The starting design was a helical minibinder of 65 residues that lay with its first and third helices against Immunity protein 8 from Paenibacillus. All structures and binding effects described here were inferred by computation rather than observed.

Target sequence: MSISSFIVFECKNSPSACNLLNSIRTLCTKVNMFFDSDDEKYDIEGELKYTRIYISDKPFKEDYVRTISFSVHDEPYDFQIVTFDWDNMKNEYFKAIVSDDFDGNEDLLFQFLFALLHEYSDAKVWMEEDWFYTFPDLERIKDSYNNSWCYIDPINI

Starting binder: GKEERERLKALLFEAFDYMEFDLTDEDAERIVDKHKTRKDVNRLIDKAMFVDFSSDQDLVEWALQ

Predicted structure:
Amino acid sequence: MSISSFIVFECKNSPSACNLLNSIRTLCTKVNMFFDSDDEKYDIEGELKYTRIYISDKPFKEDYVRTISFSVHDEPYDFQIVTFDWDNMKNEYFKAIVSDDFDGNEDLLFQFLFALLHEYSDAKVWMEEDWFYTFPDLERIKDSYNNSWCYIDPINI
Amino acid sequence: GKEERERLKALLFEAFDYMEFDLTDEDAERIVDKHKTRKDVNRLIDKAMFVDFSSDQDLVEWALQ
């Protein structure tokens, strides 16, 4: 059963898709990850509304390249804004970055999300469960890494 | 209620517009009849973002399955 990985921001702190794309491109270079993007869509004012990105741990031109793709969103529509019944703070979150093709590549997903949340420490990872992963959670996971990390409540890690 | 039903339809209209598709009021009603809650409508929309639909009719048929 495929689940989605969401990177969520509190709406008051949500970066633009353009800033996210530029930051991701830069961080991938810093951490020796490979980056590509396509399917850019722009609003009527010419601002980036949507793009698809691809990450890997190998150059894309090589054989047997594993890839995770993400959709990156800009304009926070009501359907992209979520609150969580289980979240005591009841903050509104914007679902800025989404992937559903990471199954079997949870280590690559972790490497990317660790780097991303290092730059955006207020972001959280939501895997369709009743919990978030925060950057401190990812730091603990890194210390005793296991490929099942994104299927386990971080309170048990 | 009627107010919540209209809110759910508004989410669908917004999501279809975001995906650059048209949605009729009739089809929005049919989708809400099947996906009765905000949680269910949000889940439907989230899953739709990963499917490459050829037309708004294909998206509507998929949503009603």

The binder's Leu11, Glu14, Ala15, Tyr18, Ile45 and Met49 gathered around the target's Phe79, while its Phe50 rested on target residues Val98, Ser99 and Asp100. Binder residues Glu20, Arg43 and Asp46 formed salt bridges with the target's Lys49, Glu128 and Lys95, respectively.

Design 1 carried L11M/E14A/D46G. Leu11 and Glu14 had lain against the target's Asp78 and Phe79, with Glu14 hydrogen-bonding to their backbone, and Asp46 had touched target Phe6 as well as Lys95. Introduced into this binder, the changes were a predicted setback, and the starting design remained the current lead. No reliable binding mode emerged. Glycine can destabilize a helix, but the three effects could not be separated.

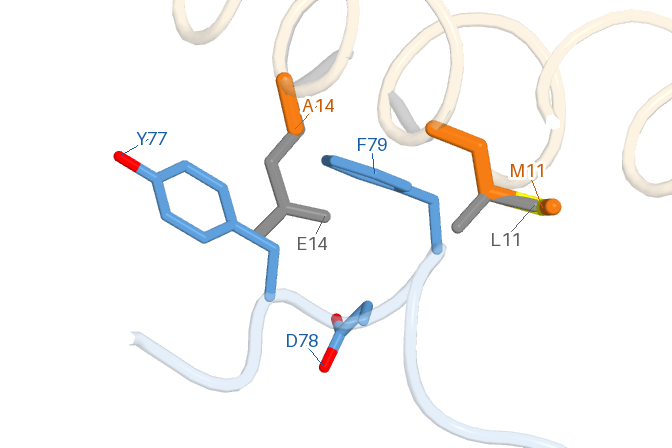
L11M and E14A are overlaid on the earlier pose by target Tyr77, Asp78 and Phe79, with old side chains gray, new ones orange and target residues blue. Here and below, any dashes link polar atoms that lie close in one sampled model; the text counts only contacts that most of the models share.

Design 2 carried L11V/Y18I/M49Y. All three original residues had touched the target's Phe79, and Tyr18 had also hydrogen-bonded to its His73. With these changes adopted, the target was predicted to be held far more tightly, and this became the current lead. Val11 only grazed Phe79, while Ile18 lay against Tyr77 and Phe79. The binder's Tyr49 reached target Tyr50, Ser71, His73 and Val98, hydrogen-bonded to Gln80, and made backbone hydrogen bonds with Tyr50 and Arg52. Smaller side chains on the first helix may have let the third settle more fully, though no single change could be credited.

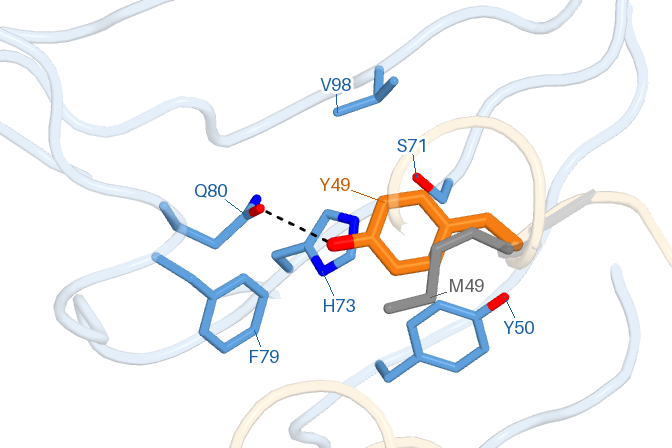
M49Y is shown near target Tyr50, Ser71, His73 and Gln80, with the old binder overlaid on the new pose.

Design 3 added N42L, at a third-helix position that had only brushed the target's Phe79. The predicted effect was an improvement, and the change was carried forward. Leu42 sat against Phe79, whose ring probably suited a hydrocarbon neighbor better than a polar amide. The binder's Asp17 also gained a hydrogen bond to target Tyr77, and Ile18 reached target Tyr50, although Tyr49 let go of Gln80 and Val98.

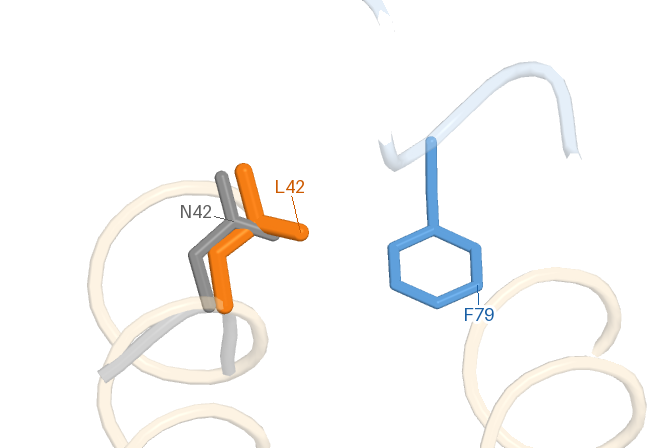
N42L is shown beside target Phe79.

Design 4 introduced E20D in a binder loop, where Glu20 had leaned on the target's Lys41 and paired with its Lys49. In predicted binding, the variant was severely impaired. Asp20 formed a salt bridge with Lys41 instead. The charge was the same, so the shorter reach of aspartate may have mattered.

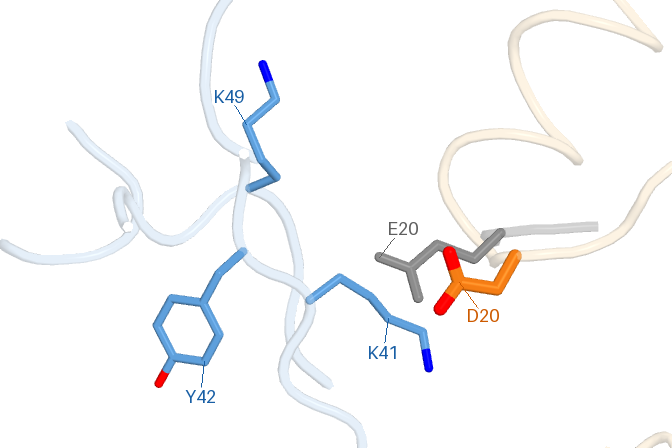
E20D is shown with target Lys41, Tyr42 and Lys49.

Design 5 introduced M19D on the first helix, where Met19 had just grazed the target's Lys41. For this variant, the computed strength of binding shrank sharply. Asp19 found no lasting partner, and the binder sat differently. Methionine may have supported the binder's own packing in a way that a short, charged side chain could not.

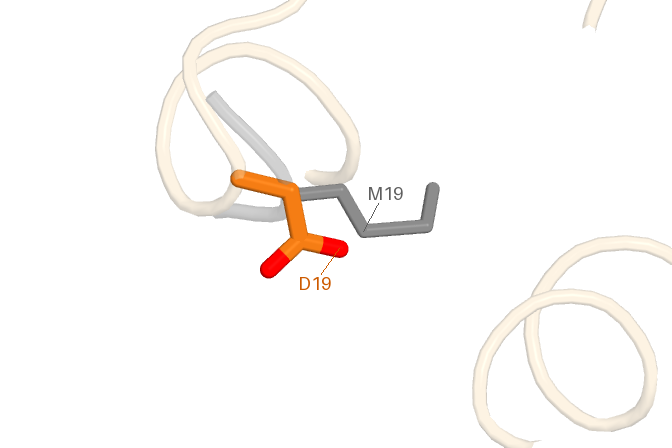
M19D is shown with the old binder overlaid on the new pose.

Design 6 introduced E14R, where Glu14 had rested on the target's Tyr77 and Phe79. The variant was expected to bind far more weakly than the current lead. Arg14 did form a salt bridge with target Asp78, but it left Tyr77, and the binder lost its links from Asp17 to Tyr77 and from Ile18 to target Tyr50. The larger side chain apparently disturbed more than the charge pair repaid.

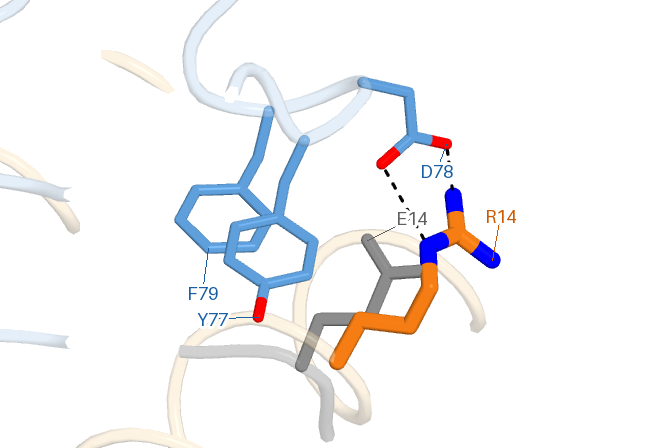
E14R is shown with target Tyr77, Asp78 and Phe79.

Design 7 introduced R7E at a first-helix position with no lasting target contact. In this binder, the change was a predicted improvement, and it produced a new lead. Glu7 also stayed clear of the target, so contacts did not explain the gain. An effect on overall charge or helix stability was possible.

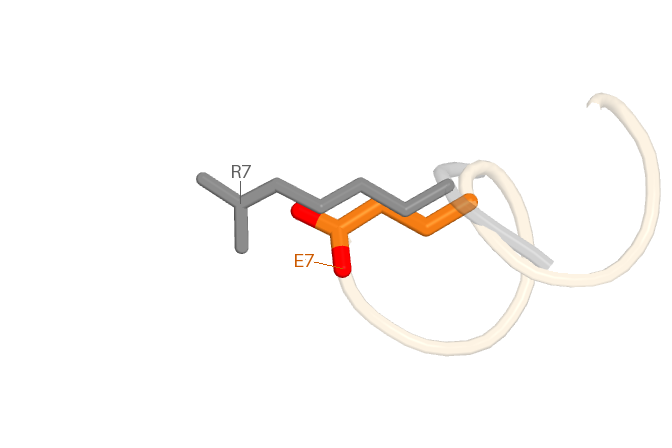
R7E is shown with no target residue close enough to draw.

Design 8 introduced S54E in a binder loop that made no persistent contact through this residue. With the change, the target was predicted to be held about equally tightly, and the lead stood. Glu54 likewise found no partner, consistent with a tolerant position outside the interface.

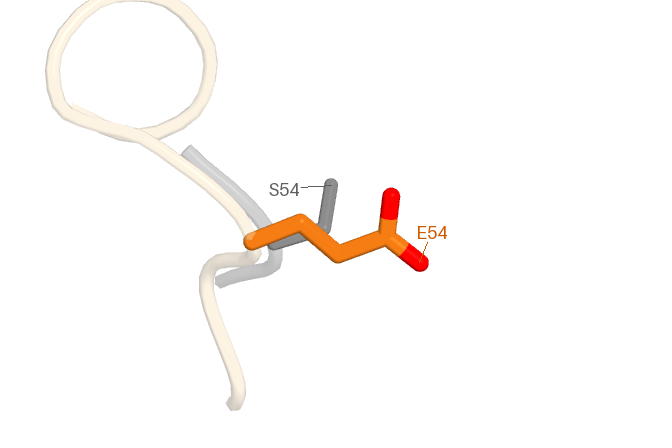
S54E is shown with no target residue in range.

Design 9 combined D40E/A48S/S54E, at three binder positions that did not regularly touch the target. The predicted effect was a large impairment. The new residues made no lasting contacts either, yet Asp17 parted from target Tyr77 and Ile18 from target Tyr50. Since S54E alone had been neutral, suspicion fell on the two third-helix changes or on the combination, perhaps through altered packing within the binder.

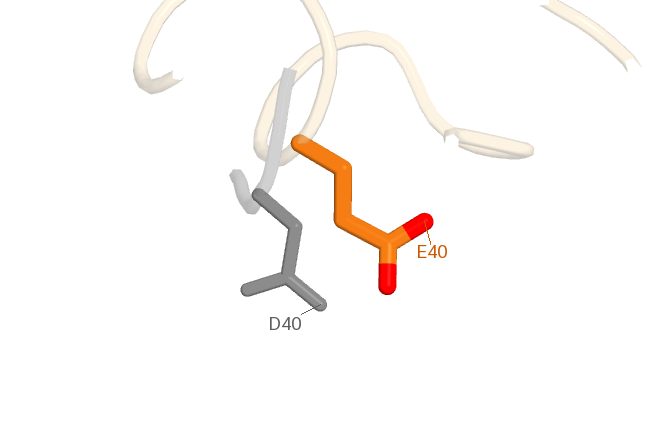
D40E is shown with no target residue near enough to include.

Design 10 introduced Y49F, removing the hydroxyl from a ring that had lain against the target's Tyr50, Ser71 and His73. Modelled binding was greatly impaired. Phe49 kept the backbone hydrogen bonds but exchanged Ser71 for Phe79, while Asp17 lost target Tyr77 and the binder's Phe50 lost target Arg52. The hydroxyl may have helped orient the ring on this partly polar surface, even without a steady hydrogen bond of its own in the current lead.

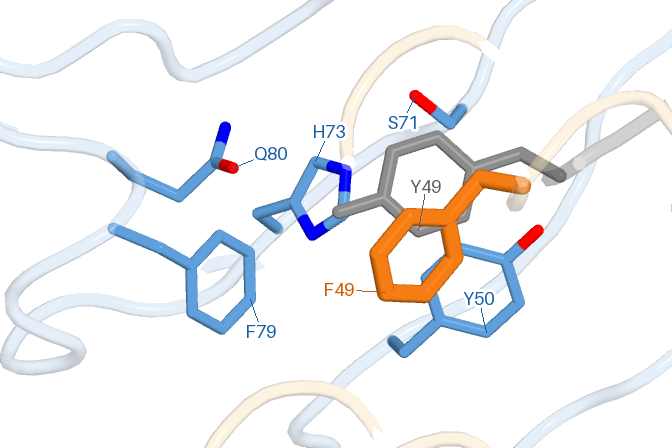
Y49F is shown among target Tyr50, Ser71, His73, Phe79 and Gln80.

Design 11 introduced L59M on the fourth helix, where Leu59 had no regular target contact. The predicted strength of binding persisted at about the same level, and the change was not kept. Met59 also remained off the interface, where one hydrophobic side chain could presumably stand in for another.

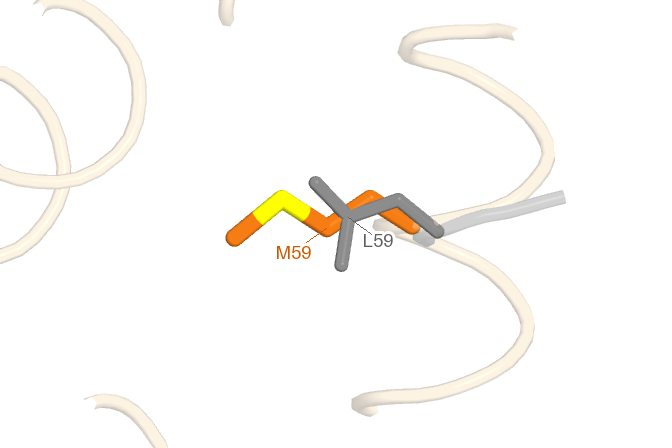
L59M is shown with no target residue close enough to draw.

Design 12 introduced D46L, where Asp46 had rested against the target's Phe6 and Val98. Far weaker binding than the current lead's was expected, and the complex could not be modelled reliably. Leucine might seem suited to those hydrophobic neighbors, but target Lys95, aspartate's partner in the starting design, was also nearby. The site probably favored a small acidic group.

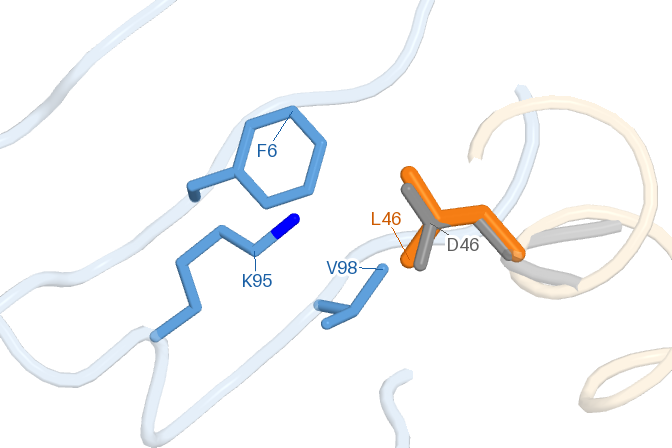
D46L is overlaid on the earlier pose by target Phe6, Lys95 and Val98.

Design 13 introduced F50Y. The binder's Phe50 had nestled among target Arg52, Ser69, Phe70, Ser71, Ser99 and Asp100. The change was a major predicted setback, leaving no dependable pose. This enclosed site may have had no room for an added hydroxyl, or no partner to compensate for burying it.

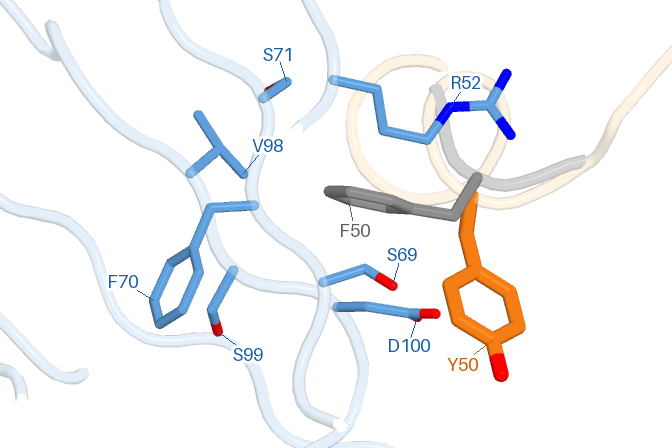
F50Y is overlaid on the earlier pose among target Arg52, Ser69, Phe70, Ser71, Ser99 and Asp100.

Design 14 made the E14A change alone, shortening the side chain that lay on the target's Tyr77 and Phe79. The target was predicted to be held about as tightly as before, and the lead kept its glutamate. Ala14 still touched both rings, suggesting that the useful contact lay close to the binder's backbone and did not require the acid.

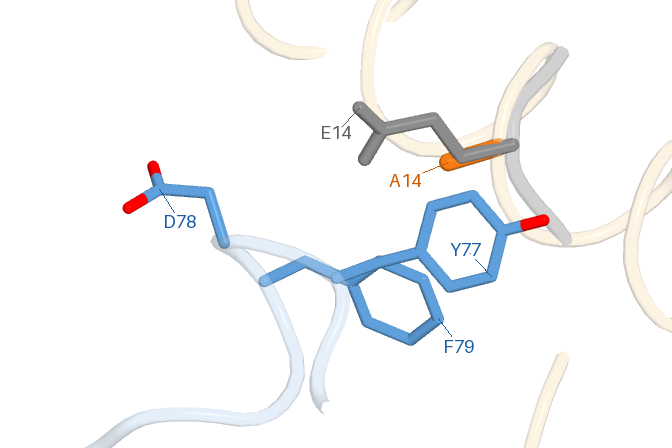
E14A is shown with target Tyr77, Asp78 and Phe79.

Design 15 introduced I18L, where Ile18 had fitted against the target's Tyr50, Tyr77 and Phe79. The predicted effect was an impairment. Leu18 kept both tyrosines but lost Phe79, and Asp17 lost its bond to Tyr77. New salt bridges from the binder's Arg38 to target Asp78 and Asp46 to target Lys95 did not compensate. Isoleucine's branch near the backbone probably fitted this aromatic cluster better.

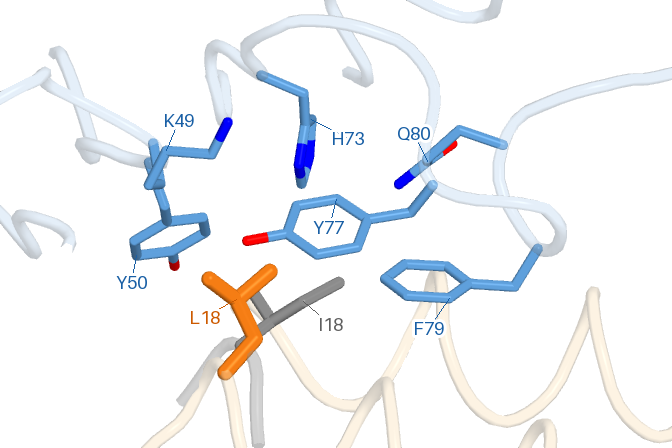
I18L is shown among target Tyr50, His73, Tyr77 and Phe79.

Design 16 introduced E14H, again replacing the glutamate beside the target's Tyr77 and Phe79. In computed binding, the variant was heavily impaired. His14 touched both rings, but Val11 lost Phe79, Asp17 lost Tyr77, and Ile18 lost target Tyr50. Since alanine had been tolerated and arginine had not, a bulky end group here seemed to unseat the first helix.

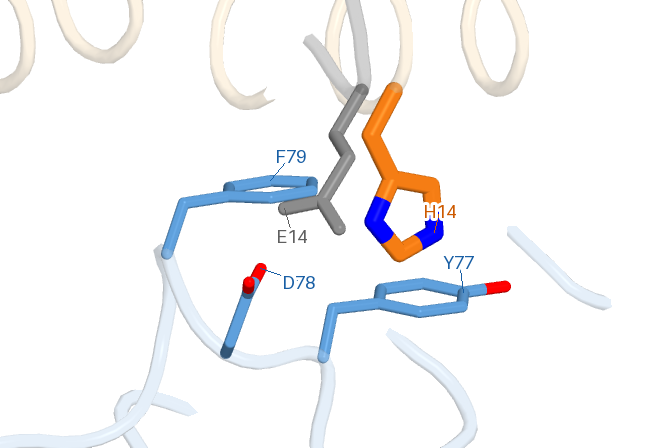
E14H is shown with target Tyr77, Asp78 and Phe79.

Design 17 introduced R38L on the third helix, where Arg38 had only skimmed the target's Phe79. The predicted strength of binding fell steeply, and no trustworthy pose was found. So light a contact did not explain the loss, although the positive charge may have complemented the nearby target Asp78.

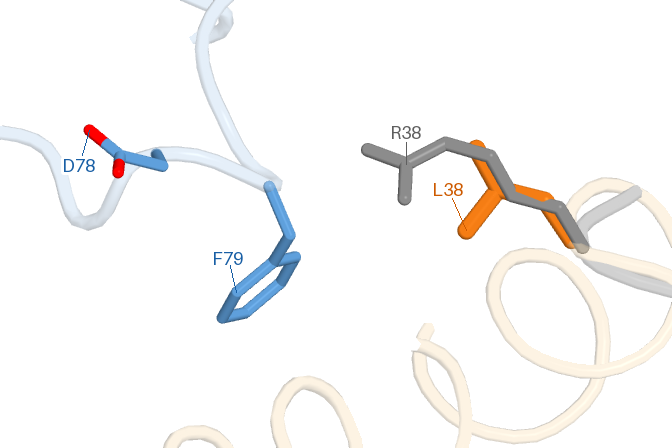
R38L is overlaid on the earlier pose by target Asp78 and Phe79.

The best overall was design 7, carrying R7E/L11V/Y18I/N42L/M49Y. It had a confidently modelled interface and was predicted to bind far better than the starting design.

Final binder: GKEEREELKAVLFEAFDIMEFDLTDEDAERIVDKHKTRKDVLRLIDKAYFVDFSSDQDLVEWALQ

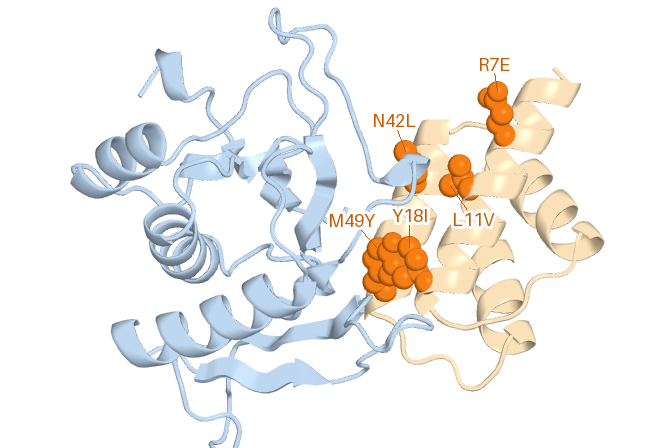
The whole final complex is shown with the target pale blue, the binder pale orange and the side chains that differ from the start as orange spheres.

The predictions favored a binder that surrounded the target's Phe79 with compact hydrophobic side chains: Val11, Ala15, Ile18 and Leu42. On the neighboring target strands, they favored tyrosine at binder position 49 and phenylalanine at 50, with neither ring able to replace the other. Around these, the preferred binder kept Asp17 hydrogen-bonded to target Tyr77, Glu20 near the target's lysines, Asp46 against Phe6 and Val98, and Met19 and Arg38 at the margins. Its Arg43 and Asp52 paired with target Glu128 and Arg52, though neither was varied, and Glu7 was favored despite making no contact.

The predictions argued against arginine or histidine at binder position 14, where glutamate or alanine served, against leucine at 18, 38 or 46, and against aspartate at 19 or 20. Extra salt bridges did not make up for disturbed packing around the target's Tyr50, Tyr77 and Phe79.